# Substitution by substitution: a minibinder for chorismate mutase

The target was chorismate mutase from Vagococcus.

Target sequence: MLKEIREEVNQIDQELVRLLEKRYACVDEIVRIKKEQHIATLDSTREQEVLKQVADLVENKDYEISIMRTFQDIMDRSKEYQKQNK

Starting minibinder: SKKEKQEKITKKLEKMLKDFIKELEKYLKDNPLKPKFDGYVELILKNYNYAVEQLEAAKGDSEKFDEHAKNSLGFLNIAKDIFNLLKKRVKEDQ

Backbone model:
């Protein structure tokens, strides 16, 4: 039944939100450190590493490109957030 | 000189970007792709465009040239990695 599947998605989304909040807390710490050390915020080498790790972690390859695009979007939003909170 | 060194790096990056996009265009022409692969092409192009943007920023900022040039190369490498993955998945689908 569609209702039961949607309830499962809602539970998954709760975990996704919690994990995204934790991720942004780490971004906050990285921003603080980079300000103290005068390091530029954009790091495409780190972004390359993230996408490679994401691709390696995906087991069902039917989801691969969708998940990779999702992580690129997460990184893009994180960069926008970092610009706002220099 | 610093200016001559920066111009040399710029020309190298311009050639790398030009060569990459030519190779991608040739591959797509020779290998008409099923719609399920469109996301790979879109992500390749997104990162290629980021590489172009960083190269243009490097040209306009001698003080931050090294930072922008490094990021241009990094985004190009992302585009190349995804292109290699696309080619692998297309071959597996055949």
């Amino acid at each position: 039944m569609l209702k039961e599947i949607r309830e499962e998605v809602n539970q998954i989304d709760q975990e996704l939100v919690r994990l995204l909040e934790k991720r942004y807390a780490c971004v906050d710490e990285i921003v603080r450190i980079k300000k103290e050390q005068h390091i530029a915020t954009l790091d495409s080498t780190r972004e390359q590493e993230v996408l490679k790790q994401v691709a390696d972690l995906v087991e069902n390859k039917d989801y691969e490109i969708s998940i990779m695009r999702t992580f690129q979007d997460i990184m893009d939003r994180s960069k926008e957030y970092q610009k706002q909170n220099k | 000189s610093k200016k001559e060194k920066q111009e040399k790096i710029t020309k190298k990056l311009e050639k790398m970007l030009k060569d990459f996009i030519k190779e991608l265009e040739k591959y797509l022409k020779d290998n008409p792709l099923k719609p399920k692969f469109d996301g790979y092409v879109e992500l390749i192009l997104k990162n290629y465009n980021y590489a172009v943007e960083q190269l243009e920023a490097a040209k306009g900022d001698s003080e931050k040239f090294d930072e922008h040039a490094k990021n241009s190369l990094g985004f190009l490498n992302i585009a190349k990695d995804i292109f290699n993955l696309l080619k692998k998945r297309v071959k597996e689908d055949q």

All structures here were predicted, and all outcomes came from scoring their interfaces rather than from measurement.

## Round 1

With K5E, the binder ranked about the same. Position 5, in its first helix, made no consistent target contact as lysine or glutamate, which probably explains why reversing the charge mattered so little. The starting sequence remained the working design.

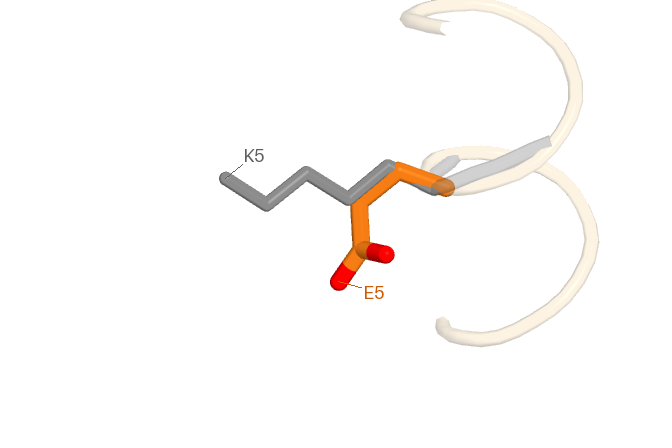
K5E, with no target residue near enough to draw; close-ups show old side chains in gray, new ones in orange and target residues in blue. These views use one predicted model apiece and draw its polar contacts as dashes; some don't hold up in repeat predictions, and the text doesn't count them.

## Round 2

E42Q, N71S and R89A together sharply decreased predicted affinity. The binder's Glu42 (helix 2) and Arg89 (helix 3) had formed salt bridges with target Arg69 and Glu64, while its Asn71 (helix 3) hydrogen-bonded to target Leu42 and Ser44. The variant could not be placed reliably, perhaps because it lost two charges and shortened a hydrogen-bonding side chain at once.

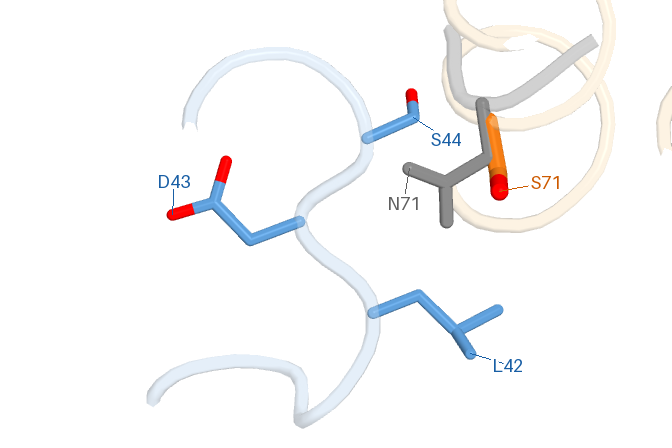
N71S beside target Leu42, Asp43 and Ser44.

## Round 3

The combination of L43W, N47Y and F75T ranked far worse. On binder helix 2, Leu43 had nestled against target Ile65, Met68, Arg69 and Gln72, and binder Asn47 had hydrogen-bonded to that glutamine. Binder Phe75 (helix 3) had covered target Leu42, Ser44 and Glu47. Two new rings may have crowded helix 2, but the modelled complex was too uncertain to tell.

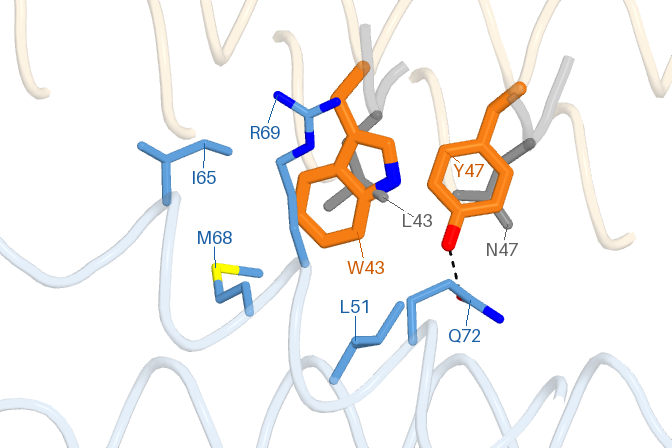
L43W and N47Y with target Ile65, Met68, Arg69 and Gln72.

## Round 4

D81S was inferior by the score. Asp81, on binder helix 3, had hydrogen-bonded to target Gln48, which serine only grazed. Serine can form hydrogen bonds too, but it was probably too short to make this one.

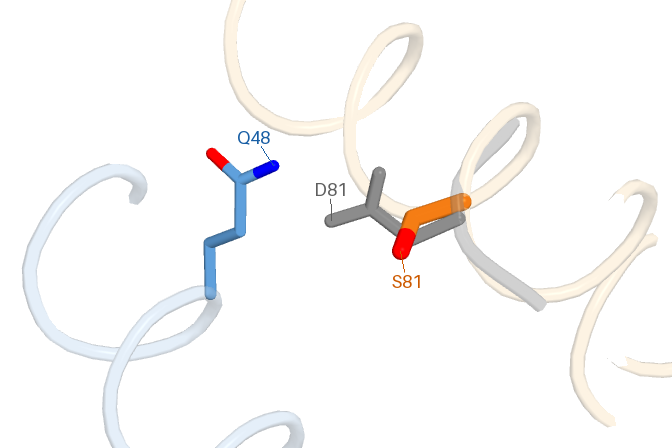
D81S next to target Gln48.

## Round 5

After Y40I, L43Q and N47L, predicted affinity decreased greatly, and no dependable binding arrangement emerged. Binder Tyr40 (helix 2) and Asn47 had hydrogen-bonded to target Glu64 and Gln72, which their nonpolar replacements could not do. L43Q made the opposite exchange, introducing a polar group where leucine had met the target's hydrophobic Ile65 and Met68. Any of these mismatches could have contributed.

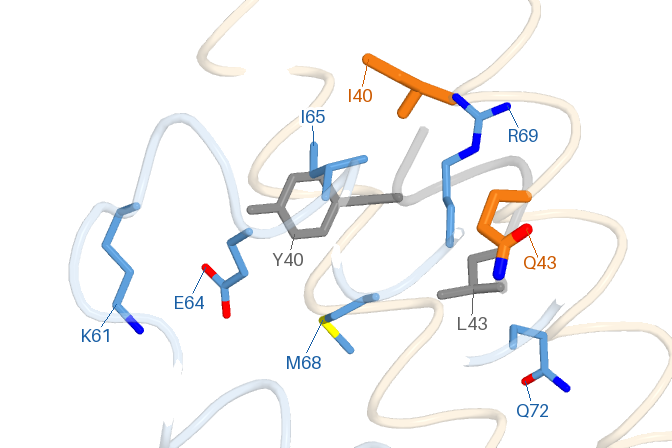
L43Q and Y40I with target Glu64, Ile65, Met68 and Gln72.

## Round 6

A variant carrying Y50D, E67Q and I78L ranked far worse. Binder Tyr50 (helix 2) had hydrogen-bonded to target Asp76, whereas aspartate, possibly repelled by that acid, found no lasting partner. On binder helix 3, Gln67 mostly let go of target Ala40, and the new Leu78 traded target Glu47 for Leu51. Binder Lys46 also lost a salt bridge to target Asp73, and binder Asn47 its hydrogen bond.

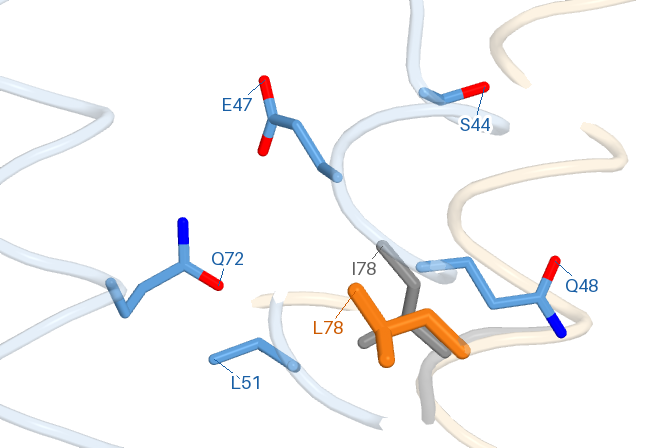
I78L among target Glu47, Gln48 and Leu51.

## Round 7

K46H increased predicted affinity and entered the working design. Lys46, on binder helix 2, had formed salt bridges with target Asp73 and Asp76. Histidine kept the packing against target Gln72 and hydrogen-bonded to Asp76, while binder Asn71 lost a backbone hydrogen bond to target Ser44. These contacts do not readily explain the gain, although exposed salt bridges often contribute little because water competes for the charges.

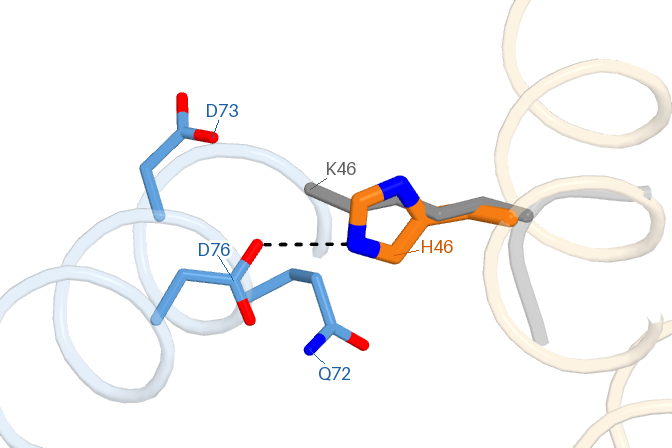
K46H facing target Gln72, Asp73 and Asp76.

## Round 8

K36R, L43M and I78A gave a design far inferior by the score. Binder position 36 (helix 2) lost a marginal contact with target Ile65. Binder Met43 reached target Leu51 but left Gln72, and binder Ala78 kept target Gln48 but lost Glu47. Alanine's small surface and methionine's flexibility were both plausible costs.

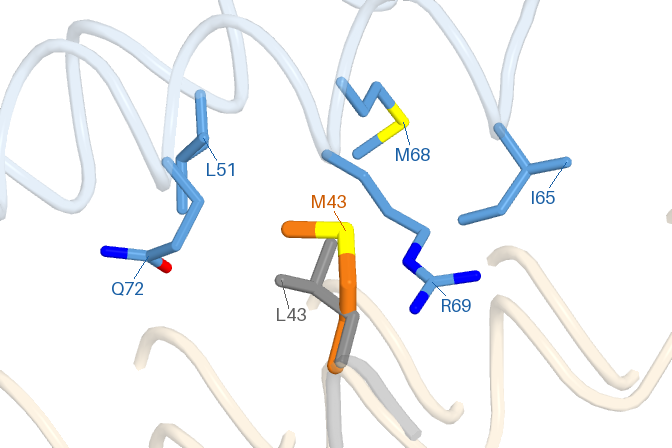
L43M amid target Leu51, Ile65, Met68, Arg69 and Gln72.

## Round 9

With E42K, H46R and R89K, predicted affinity decreased steeply. Binder Lys42 put a positive charge beside target Arg69, likely turning attraction into repulsion. Binder Lys89 still paired with target Glu64 but left Lys61, and binder Tyr40 lost its hydrogen bond. Salt bridges from binder Arg46 to target Asp73 and Asp76 did not rescue the variant.

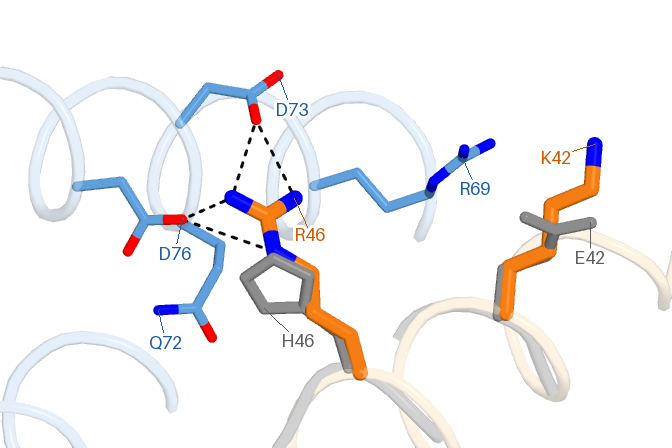
H46R and E42K opposite target Arg69, Gln72, Asp73 and Asp76.

## Round 10

Together, Y50M, N77L and I78K ranked far worse, leaving the binder's position uncertain. Methionine lacked the hydroxyl that had bonded to target Asp76, and lysine replaced a compact side chain that had rested against target Glu47 and Gln48. Binder Asn77 (helix 3) had only brushed target Gln48, but the three effects could not be separated.

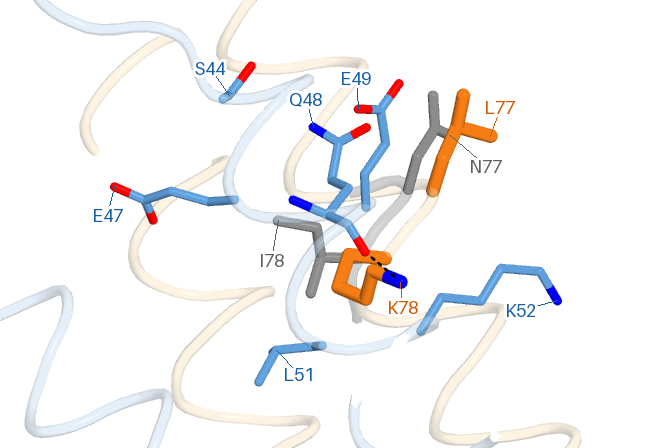
I78K and N77L near target Glu47, Gln48, Leu51 and Lys52.

## Round 11

Y50N, N77F and R89K proved far inferior by the score. Binder Asn50 lacked tyrosine's hydrogen bond to target Asp76, and binder Phe77, despite its bulk, hardly met target Gln48. As in round 9, binder Lys89 lost contact with target Lys61, and the bond from binder Tyr40 to target Glu64 disappeared.

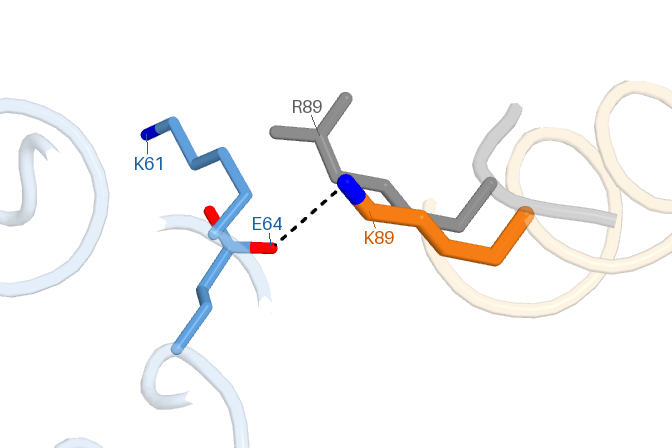
R89K beside target Lys61 and Glu64.

## Round 12

Introducing E42Y, I78F and L85Q greatly decreased predicted affinity and yielded no trustworthy complex. Tyrosine removed the charge that had paired with target Arg69, and phenylalanine may have been too bulky at binder position 78. Leu85, on binder helix 3, had lain against target Glu64 and Met68, a spot that polar glutamine may have suited less well.

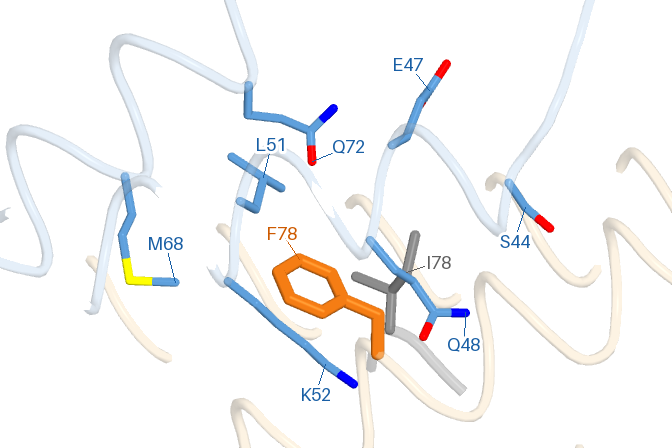
I78F with target Ser44, Glu47, Gln48 and Leu51.

## Round 13

The Y40N, Y50V and N71D variant ranked far worse and had no reliable placement. Both binder tyrosines had hydrogen-bonded to target acids, Glu64 and Asp76, which shorter residues probably could not reach. At binder position 71, aspartate removed the side chain's ability to donate a hydrogen bond beside target Ser44.

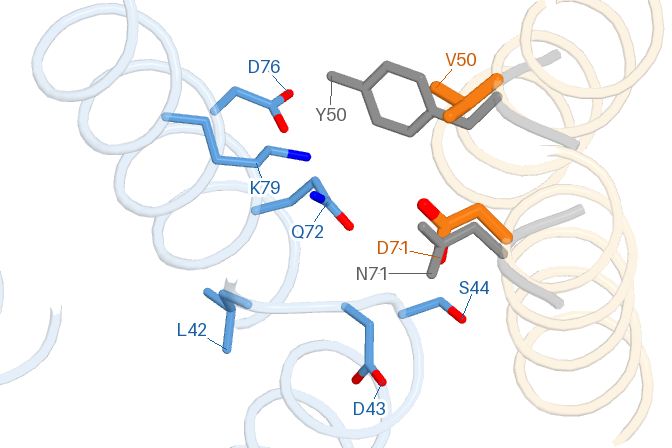
N71D and Y50V with target Leu42, Asp43, Ser44 and Asp76.

## Round 14

T10I, H46Y and Y50R were jointly superior by the score, and all three joined the working design. Binder Arg50 exchanged tyrosine's hydrogen bond to target Asp76 for a salt bridge with target Glu47, which binder Phe75 ceased to contact. Binder Tyr46 preserved histidine's contacts with target Gln72 and Asp76, so both acids had a polar partner, a possible source of the gain. Binder position 10 (helix 1) stayed outside the interface.

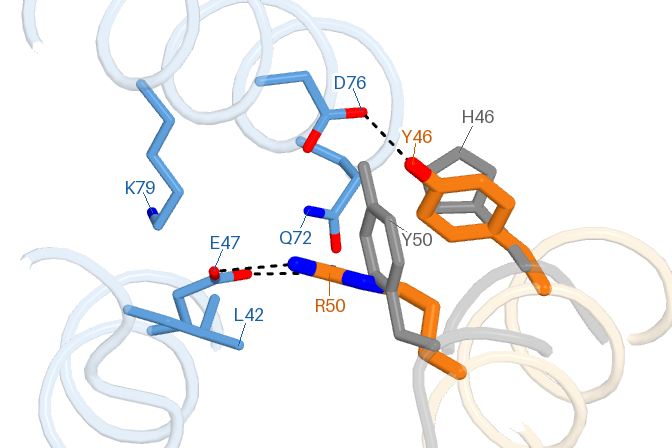
Y50R and H46Y with target Glu47, Gln72, Asp76 and Lys79.

## Round 15

E42R, N77S and R89Y brought a large decrease in predicted affinity, with a model too uncertain to supply new contacts. Arginine replaced the binder glutamate facing target Arg69, suggesting repulsion, and tyrosine could not sustain the salt bridge to target Glu64. Binder Asn77 had little contact to lose.

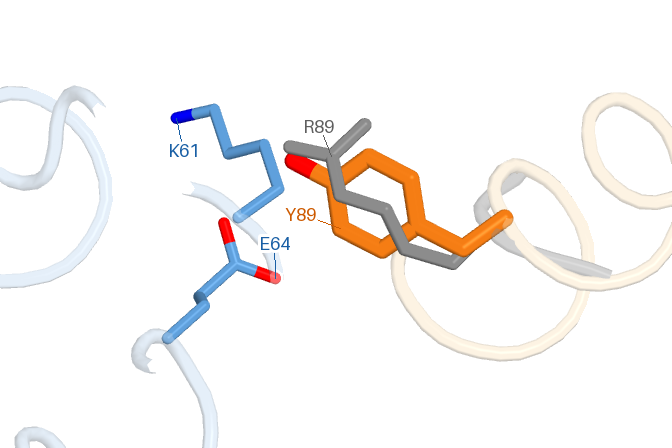
R89Y, with the variant overlaid on the earlier design's pose, near target Lys61 and Glu64.

## Round 16

On its own, R89K ranked far worse. Lysine retained the salt bridge to target Glu64 but lost arginine's packing against target Lys61. Positive charge alone was therefore not enough. Arginine's longer reach and flat guanidinium group probably provided a better fit, even beside a like charge.

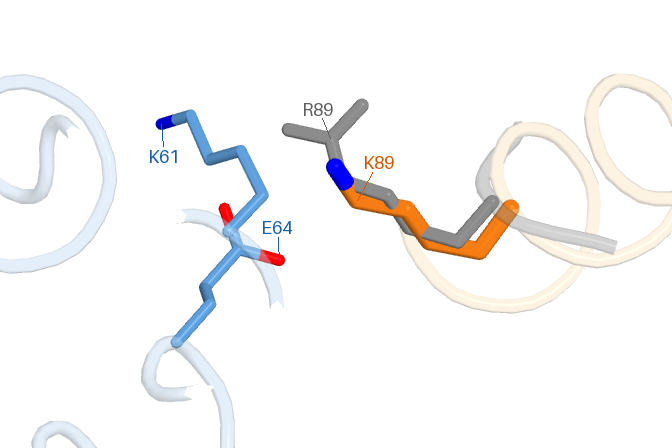
R89K with target Lys61 and Glu64.

## Round 17

The single substitution R50N was far inferior by the score. The salt bridge to target Glu47 vanished, and the short, neutral asparagine made no persistent contact. Binder Tyr46 gained packing against target Asp76, and binder Asn71 a backbone hydrogen bond to target Ser44, but these apparently could not replace the charge pair.

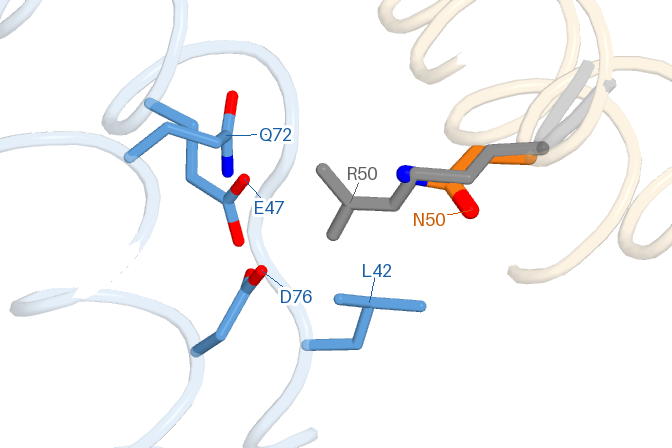
R50N with target Leu42, Glu47, Gln72 and Asp76.

## Round 18

With N47Q, Q54M and K70Q, predicted affinity increased, and the working design took all three. Binder Gln47 kept the hydrogen bond to target Gln72. Target Leu42 lost contact with binder positions 54 (helix 2) and 75 but gained binder Gln70 (helix 3), where lysine had only skimmed the target. Packing against target Ser44 shifted from binder Asn71 to Ile78. No single substitution could be credited for the gain.

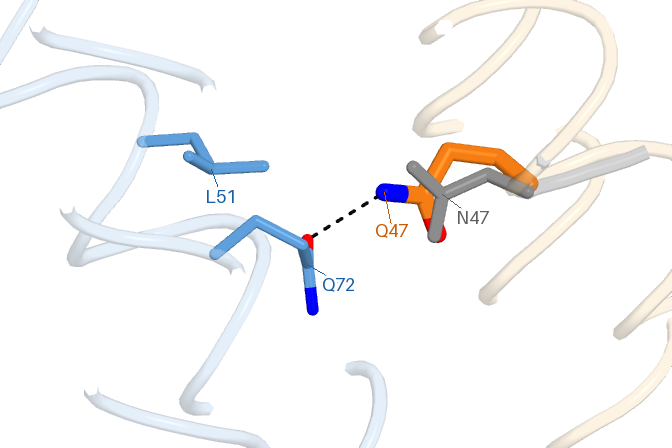
N47Q near target Leu51 and Gln72.

## Round 19

F75N, L85V and R89H, all on binder helix 3, together ranked far worse. Binder Asn75 scarcely reached target Ser44, binder Val85 lost target Met68, and binder His89 offered target Glu64 a hydrogen bond instead of a salt bridge. Binder Asn71 and Ile78 also lost some packing, suggesting that smaller side chains loosened this whole face.

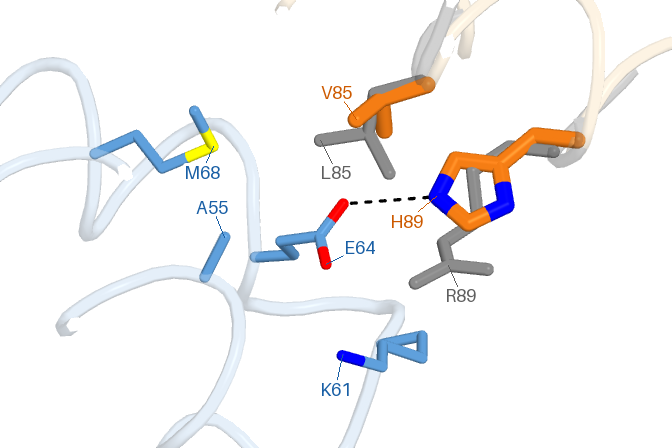
R89H and L85V with target Ala55, Lys61, Glu64 and Met68.

## What the predictions favored

The best design came from round 18. Carrying T10I, K46Y, N47Q, Y50R, Q54M and K70Q, it ranked far better than the start and had a confidently predicted interface.

Its sequence: SKKEKQEKIIKKLEKMLKDFIKELEKYLKDNPLKPKFDGYVELILYQYNRAVEMLEAAKGDSEKFDEHAQNSLGFLNIAKDIFNLLKKRVKEDQ

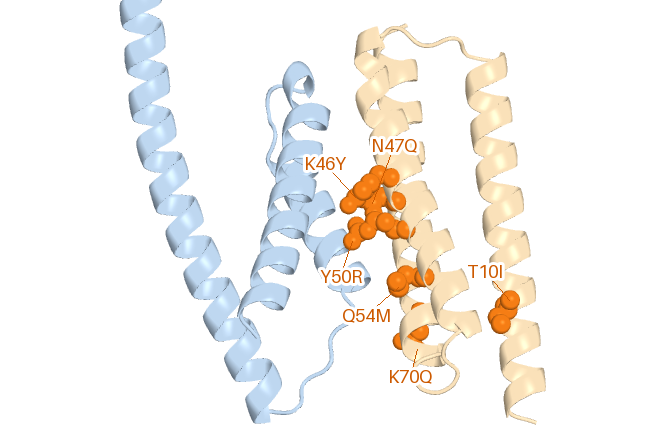
The whole final complex, with the target pale blue, the binder pale orange and side chains that differ from the start as orange spheres.

On binder helix 2, the predictions favored leucine at 43 against target Ile65 and Met68, surrounded by well-matched polar groups. These were tyrosines at 40 and 46 for target Glu64 and Asp76, an acid at 42 for target Arg69, an amide at 47 for target Gln72, and arginine at 50 for target Glu47.

On helix 3, they favored amides at 70 and 71 by target Leu42 and Ser44, substantial hydrophobic side chains at 75, 78 and 85, aspartate at 81 for target Gln48, and arginine at 89 for target Lys61 and Glu64.

Single substitutions gave the clearest warnings: avoid shortening binder Arg50 or Asp81 to neutral residues, or treating lysine as equivalent to Arg89. Combined substitutions argued more tentatively against a positive charge at binder position 42, polar residues at its hydrophobic positions, and smaller side chains along helix 3.